Engineer: Which surface of the target, a DUF1737 domain-containing protein, does this antibody Fv cover? Numbering runs sequentially along each chain.

The target is: MYTTPDDRPIYRLLTGKDDRAFCERVSEALVQGWRLYGSPAMTFDANEGCVKVAQAVVWHEADVLKG

The starting Fv is: VH: EVQLVESGGGLVQPGGSLRLSCAASGFTIDLYFMNWVRQAPGKGLEWVGEIDDEPDNPTTHYAESVKGRFTISRDDSKNSLYLQMNSLKTEDTAVYYCARIQTWLDKSKRTIKVMDPWGQGTTVTVSS VL: DIVMTQTPLSLSVTPGQPASISCKSSQSLVRRGGDTFLNWVLQKPGQSPQRLIYEVSNRDSGVPDRFSGSGSGTDFTLKISRVEAEDVGVYYCMQLTRPPTFGQGTKLEIK

Predicted structure:
């Protein structure tokens, strides 16, 4: 299995509320070497009264393929 | 602005327990490996352990000198890192620092890895 | 674990004179992607460690250009072209593969 330079799985699903904090977390992941994979998914959580979001990210292929 | 602050140090007898905390501000810890590093009086820096950023079951690794006695945990919702120290020995007397592992790709697509920031440290003294 | 060995362990330098610190690793630090996770930090008296050099030779923001890092494979060097009073403290090399390890430290003093 291909891994990150830190021997982690190359896939991660980021989840949270639809807010600025979530956008900042996705942005930090991009800076670290993660890349967006697919469109974000959203659902309304009626119990909490807010939108929940998910964004898949995958590790930059060049670094993983070298490993 | 980016800051780590340790707390919970103090005086404890051999065989005792102590829990250290590390609060982060100016960034969120949830995408970063976090480390504990210690420094005995008049001595050099010694890596204590790490915790990865896996959301539900993070993996930890420890220096042999503390394995089985120390436990690192994180609470990403509180933006905090913890070190539970059990069965303390006089050799564990040190200033304890928490530190973030920061990673990025440079222009040539190489991974850059640094340990930054470091906290100010909290002092643990294990003495009879 | 990768052992990091620093020499010398202590330096006493006249202000304005150069200083050089060697760091050797027990195995190559060059990773498969060409990365070399070799850093230098300075711990000034009474302070926590602070970053000086990353990826062998890159100065951190705000680090004066009198500091330079070099080396490859297993042999690395930190040089200070002209030592100043503010440079006193303990210099550590460290490698950040897993697990991280540190050199023993080099204490720099002013004569």
């Amino acid at each position: 299995m291909y891994t990150t330079p830190d021997d982690r799985p190359i896939y991660r699903l980021l989840t949270g509320k639809d807010d600025r904090a979530f956008c900042e977390r996705v942005s930090e992941a991009l800076v670290q070497g993660w890349r967006l994979y697919g469109s974000p998914a959203m659902t309304f959580d009626a119990n909490e009264g807010c939108v929940k979001v998910a964004q898949a990210v995958v590790w930059h292929e060049a670094d993983v393929l070298k490993g | 602005e980016v800051q780590l602050v340790e707390s919970g140090g103090g005086l404890v007898q051999p065989g005792g327990s102590l829990r250290l905390s590390c609060a982060a501000s100016g960034f969120t810890i949830d995408l970063y490996f976090m480390n504990w590093v210690r420094q005995a009086p008049g001595k050099g820096l010694e890596w204590v352990g790490e915790i990865d950023d896996e959301p539900d079951n993070p993996t930890t690794h420890y220096a042999e000198s503390v394995k089985g006695r120390f436990t690192i945990s994180r609470d990403d919702s509180k933006n905090s890192l913890y070190l539970q120290m059990n069965s303390l020995k006089t050799e564990d007397t040190a200033v304890y620092y928490c530190a973030r592992i920061q990673t990025w790709l440079d222009k040539s697509k190489r991974t850059i890895k640094v340990m930054d920031p470091w906290g100010q440290g909290t002092t643990v003294t294990v003495s009879s | 674990d990768i052992v990091m060995t620093q020499t010398p362990l202590s330096l006493s330098v006249t202000p304005g004179q150069p200083a050089s610190i060697s760091c050797k690793s027990s195995q190559s630090l060059v990773r498969r992607g060409g990365d070399t996770f070799l850093n230098w930090v300075l711990q000034k008296p009474g302070q926590s460690p602070q970053r000086l050099i990353y990826e062998v030779s890159n100065r951190d923001s705000g680090v004066p250009d009198r500091f330079s890092g070099s080396g490859s494979g297993t042999d690395f060097t930190l040089k200070i072209s002209r030592v100043e009073a503010e440079d006193v403290g303990v210099y550590y090399c460290m490698q950040l593969t897993r697990p991280p390890t540190f050199g023993q430290g080099t204490k720099l003093e002013i004569k």

Analyst: It covers a charged helix face, a neighbouring strand and loops near both termini. The heavy chain meets target Arg25, Glu28 and Gln32 on the helix and Arg12 on the strand. Both chains reach the target loop carrying Pro5 and Asp6. These structures, and every effect on binding, are computed rather than measured.

Engineer: The starting Fv is the baseline. How does heavy K113R change affinity?

Analyst: It probably leaves it unchanged. In CDR-H3, arginine keeps the positive charge and the salt bridge that lysine makes with target Asp6. Light Arg31 loses its hydrogen bond to the backbone of target Pro5. The mutation is not kept.

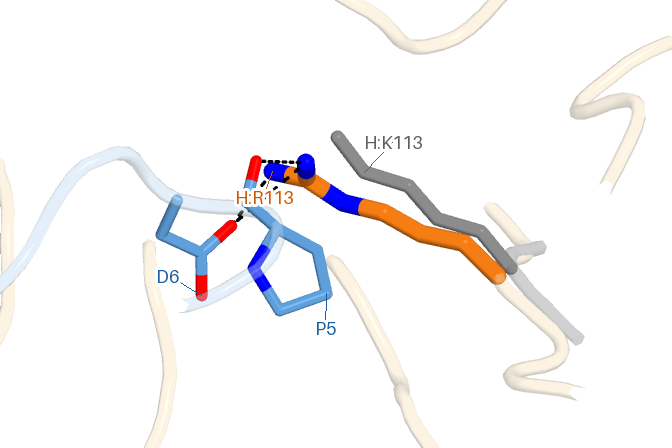
Heavy K113R is shown with the old side chain in gray, the new one in orange, and target Pro5 and Asp6 in blue. Here and below, any dashes link polar atoms that lie close in one sampled model; the text goes by what most predictions agree on, which may be fewer bonds.

Engineer: What happens to affinity when heavy K113R comes with heavy V114I and light R32K?

Analyst: Predicted affinity holds steady. The bridge to target Asp6 persists, and neither side chain at heavy position 114 makes lasting contact. In CDR-L1, lysine gives up the packing and hydrogen bond that light Arg32 makes with target Lys66. Meanwhile heavy Trp104 and Leu105 trade target Val31 and Gly33 for Gln32 and Trp59, which may compensate. The baseline stays.

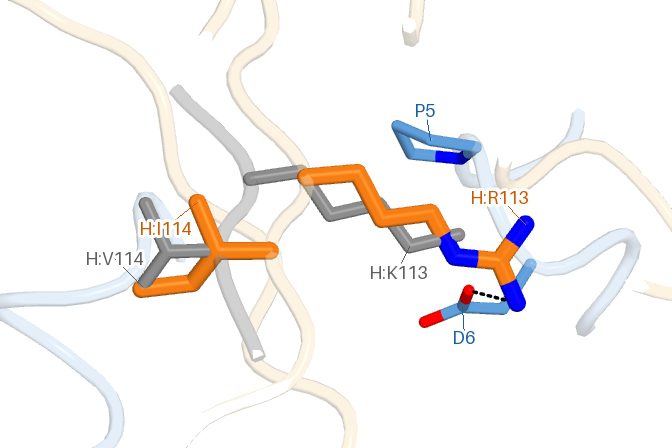
Heavy K113R and V114I appear with target Pro5 and Asp6.

Engineer: How do heavy L31D, E54Q and T103H affect the favourability of binding?

Analyst: It is predicted to go down, so they are dropped. In the baseline, heavy Leu31 of CDR-H1 rests against target Arg25, Glu28 and Ala29, while heavy Glu54 and Thr103 only graze the target. The variant cannot be placed reliably, so its contacts are unknown. Swapping a hydrophobic side chain for an acid beside target Glu28 is a plausible cause, but the trial does not isolate it.

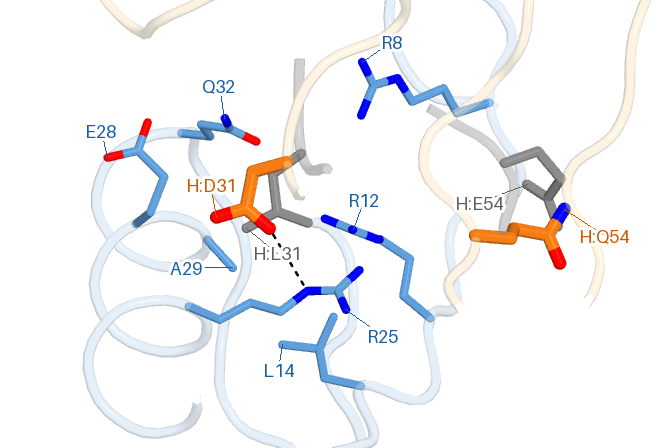
Heavy L31D and E54Q appear with target Arg8, Arg25, Glu28 and Ala29.

Engineer: Does the heavy F33R variant bind more or less avidly than the baseline?

Analyst: About equally, by prediction. Heavy Phe33 in CDR-H1 lies against target Asp6 and Arg8. Arginine forms a salt bridge and hydrogen bond with that aspartate but brings its charge close to target Arg8, so attraction and repulsion may cancel. It is not adopted.

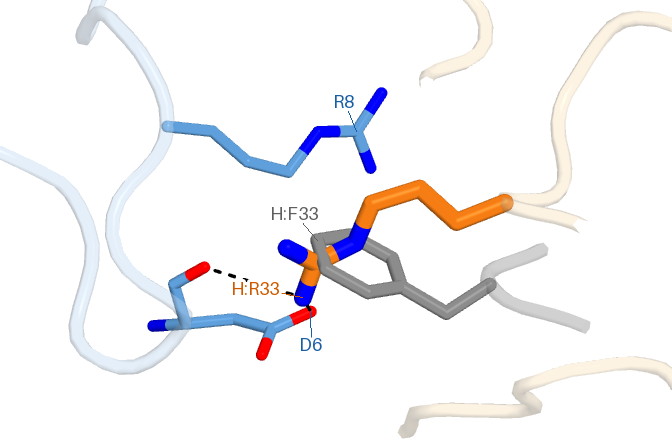
Heavy F33R is drawn with target Asp6 and Arg8.

Engineer: Are heavy F33N, D52E and D53Q together favourable or unfavourable?

Analyst: Neither; they look neutral in the prediction. Heavy Asn33 loses the ring's packing, and Glu52 in CDR-H2 only brushes target Arg8. Heavy Asp53's salt bridge to target Arg12 gives way to a glutamine hydrogen bond with target Gln32. The Fv shifts, perhaps into a comparable fit. The baseline stands.

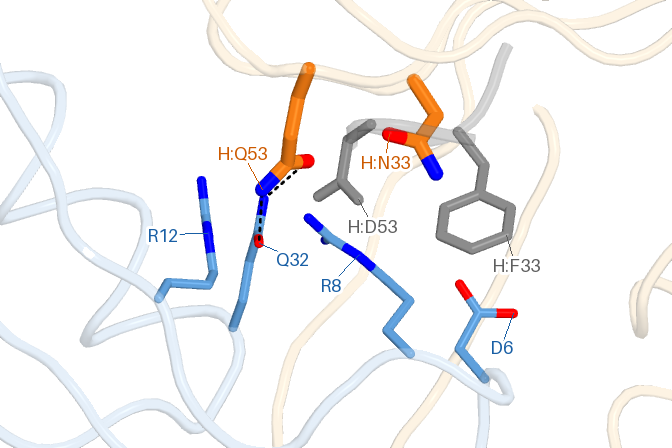
Heavy D53Q and F33N appear with target Asp6, Arg8, Arg12 and Gln32.

Engineer: Does light G33A undermine what the baseline does well?

Analyst: No, it is expected to keep pace. This CDR-L1 position goes from grazing target Lys66 to grazing Glu61, so the added methyl seems to find little to grip. Glycine stays.

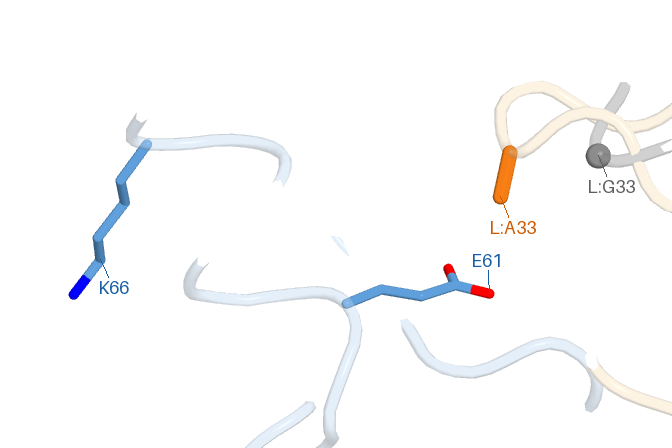
Light G33A is drawn with target Glu61 and Lys66.

Engineer: How does heavy T28N change affinity?

Analyst: The prediction leaves it about the same. Threonine in CDR-H1 scarcely reaches target Arg25, whereas asparagine settles against it. Other contacts come and go, with heavy Thr103 gaining target Pro5 and heavy Trp104 losing target Val31. The mutation is set aside.

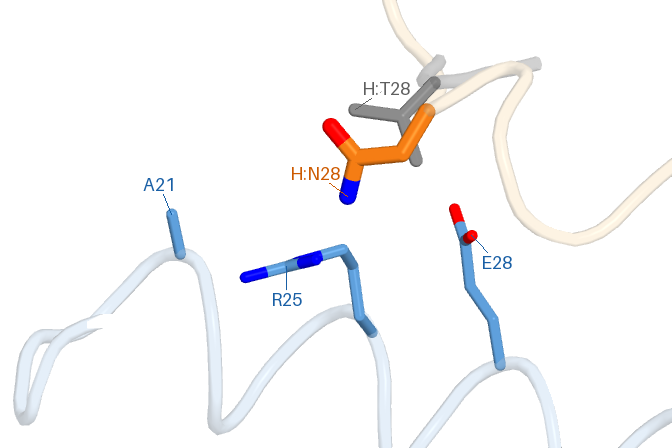
Heavy T28N appears with target Ala21, Arg25 and Glu28.

Engineer: Describe the change in affinity from heavy F27R.

Analyst: Predicted affinity holds steady. Heavy Phe27 in CDR-H1 has no stable target contact, while arginine forms a salt bridge with target Glu28. Surface ion pairs often barely repay the cost of shedding water, which may apply here. The baseline is unchanged.

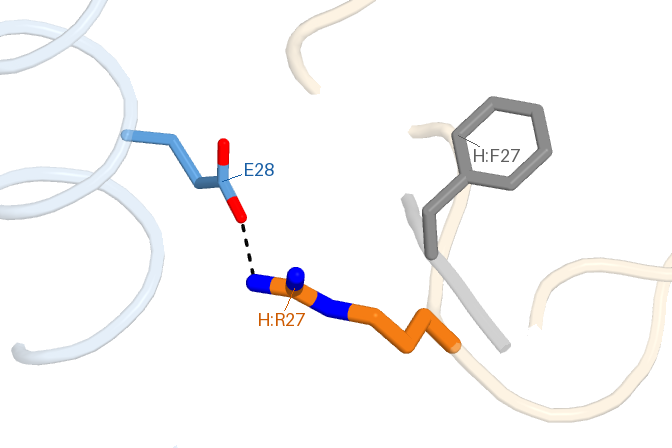
Heavy F27R is drawn with target Glu28.

Engineer: How is binding favourability affected by heavy F33P and K113R with light N58K?

Analyst: As modelled, it is essentially unaffected. Proline retains only a faint touch on target Asp6, again suggesting that heavy Phe33's ring is dispensable. Heavy Arg113 preserves the salt bridge, and light position 58 in CDR-L2 makes no steady contact either way. None is carried forward.

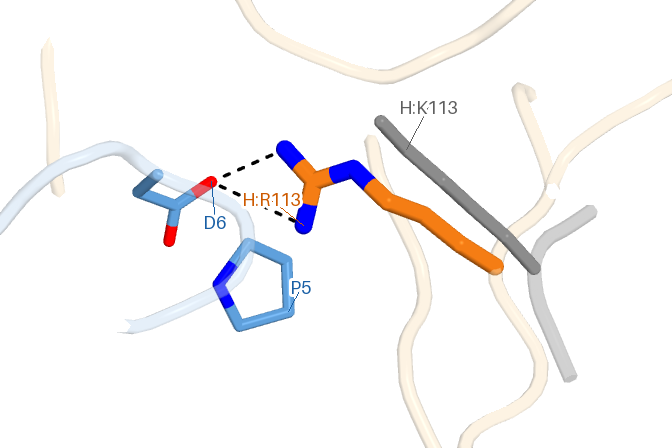
Heavy K113R appears with target Pro5 and Asp6.

Engineer: Does the heavy K113G variant bind more or less avidly?

Analyst: Less avidly, by prediction. Glycine has no side chain to pair with target Asp6, and no trustworthy binding arrangement emerges. Since lysine and arginine both serve, the positive charge probably matters, although glycine could also loosen CDR-H3. Lysine stays.

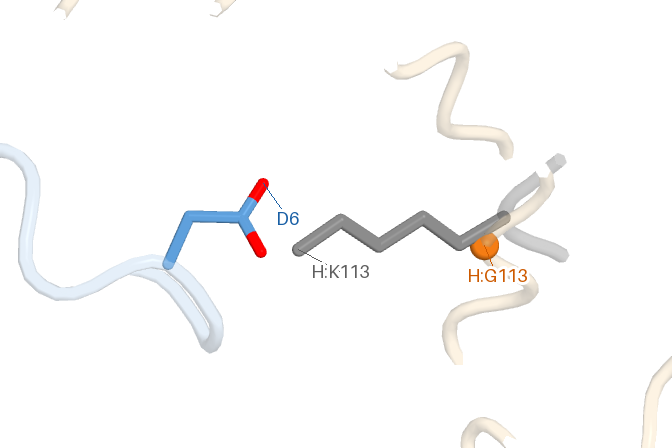
Heavy K113G is drawn with target Asp6.

Engineer: Is the combination of heavy Y32K, P55Y and L105H favourable or unfavourable?

Analyst: Neither; the computed effect is neutral. Heavy Lys32 replaces tyrosine's packing against target Glu28 with a salt bridge. Heavy Tyr55 in CDR-H2 skims target Arg12, as proline does, plus Thr15 and Arg25. Heavy His105 in CDR-H3 keeps leucine's contacts with target Gly33 and His60 and adds a backbone hydrogen bond to Val31. The contacts do not explain why these additions bring no gain. The baseline stays.

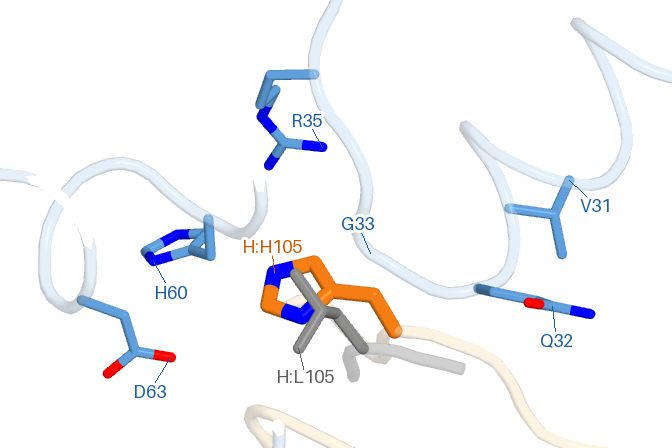
Heavy L105H appears with target Val31, Gly33 and His60.

Engineer: Do heavy Y32N, D52E and W104F undermine the baseline?

Analyst: No, the variant is predicted to keep pace. Heavy position 32 exchanges packing against target Glu28 for a hydrogen bond to Gln32. The smaller ring at heavy 104 meets target Gln32 instead of Val31, and heavy 52 still has no steady partner. These look like even trades, and none is kept.

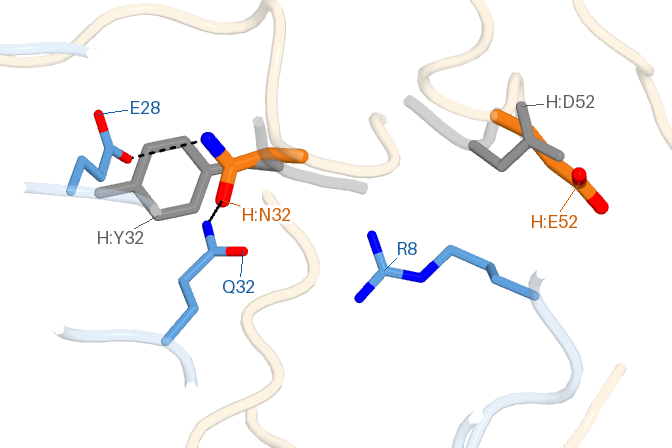
Heavy Y32N and D52E appear with target Arg8, Glu28 and Gln32.

Engineer: How do heavy L31I and D52Y with light R32S change affinity?

Analyst: They are predicted to lower it, and are discarded. The variant's placement is too uncertain to show contacts. Branched isoleucine may fit the target helix less well than leucine, tyrosine may crowd CDR-H2, and serine may be too short to reach target Lys66. No single mutation can be blamed.

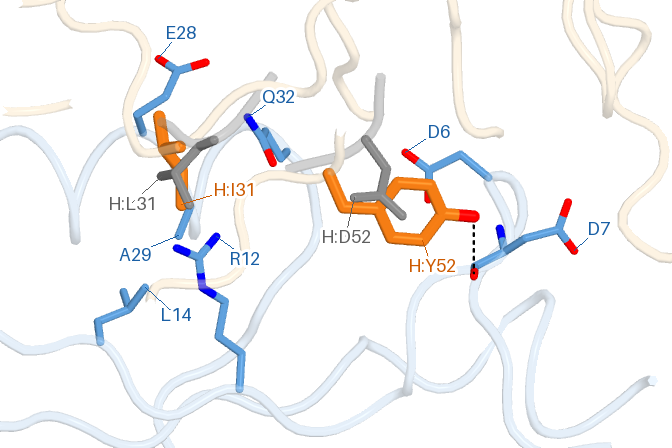
Heavy L31I and D52Y appear with target Asp6, Arg12, Glu28, Ala29 and Gln32.

Engineer: What happens to affinity with heavy P55F and L105R plus light D35Y?

Analyst: Predicted affinity rises, and this variant becomes the baseline. Where proline hardly meets the target, heavy Phe55 lays its ring against target Thr15 and Arg25. Heavy Arg105 keeps leucine's contact with target His60, lies along Trp59, bonds backbone to backbone with Gln32 and forms a salt bridge with Asp63.

Light Asp35 in CDR-L1 has no steady partner, but tyrosine there presses against target Pro5 and hydrogen-bonds to Asp63. That target acid thus gains two complementary partners, which plausibly helps, though the three mutations share the credit.

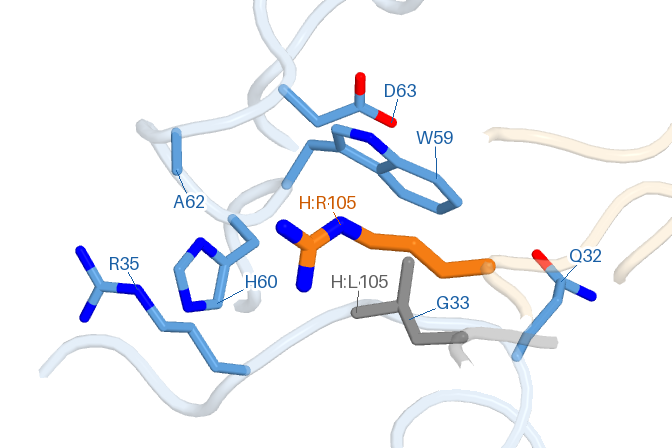
Heavy L105R is drawn with target Gln32, Trp59, His60 and Asp63.

Engineer: On that baseline, how does heavy T28Y affect the favourability of binding?

Analyst: It is predicted to go up, and the mutation is kept. Heavy Thr28 now contacts target Arg25 and hydrogen-bonds to Glu28 through both side chain and backbone. Tyrosine keeps the backbone bond, spreads across target Ala21, Glu24 and Arg25, and hydrogen-bonds to Glu24. Covering more of the helix may explain why it helps where the smaller asparagine does not, although that trial uses a different baseline.

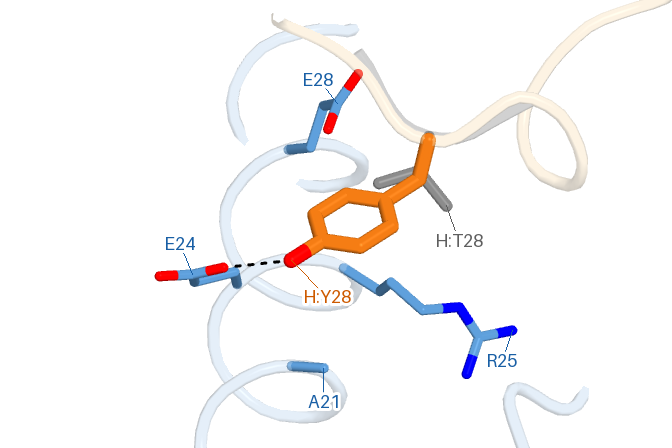
Heavy T28Y appears with target Ala21, Glu24, Arg25 and Glu28.

Engineer: Which design is best overall?

Analyst: The one carrying heavy T28Y, P55F and L105R with light D35Y. Its predicted binding is far better than the starting Fv's, with moderate confidence in the modelled interface.

Its sequence is: VH: EVQLVESGGGLVQPGGSLRLSCAASGFYIDLYFMNWVRQAPGKGLEWVGEIDDEFDNPTTHYAESVKGRFTISRDDSKNSLYLQMNSLKTEDTAVYYCARIQTWRDKSKRTIKVMDPWGQGTTVTVSS VL: DIVMTQTPLSLSVTPGQPASISCKSSQSLVRRGGYTFLNWVLQKPGQSPQRLIYEVSNRDSGVPDRFSGSGSGTDFTLKISRVEAEDVGVYYCMQLTRPPTFGQGTKLEIK

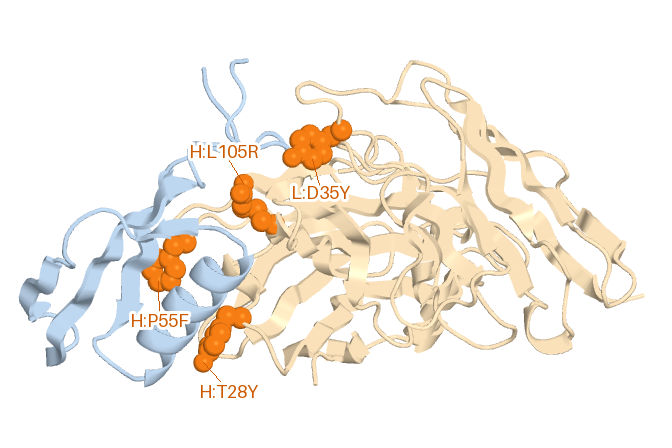
The whole final complex shows the target in pale blue and the binder in pale orange, with side chains that differ from the start as orange spheres.

Engineer: What does this target want from a binder?

Analyst: The predictions favour aromatic side chains against its helix and strand: tyrosine at heavy 28 over target Ala21, Glu24 and Arg25, and phenylalanine at heavy 55 against Thr15 and Arg25. Around target Asp63, they favour arginine at heavy 105 and tyrosine at light 35. Of these four, only heavy Tyr28 has individual support.

They also favour keeping lysine or arginine at heavy 113 beside target Asp6 and, less certainly, leucine at heavy 31 on the helix. Avoid glycine at heavy 113, and treat aspartate or isoleucine at heavy 31 with caution. New salt bridges from heavy 27, 32 or 33 bring no predicted gain; the designs that improve add broader packing and polar contacts together.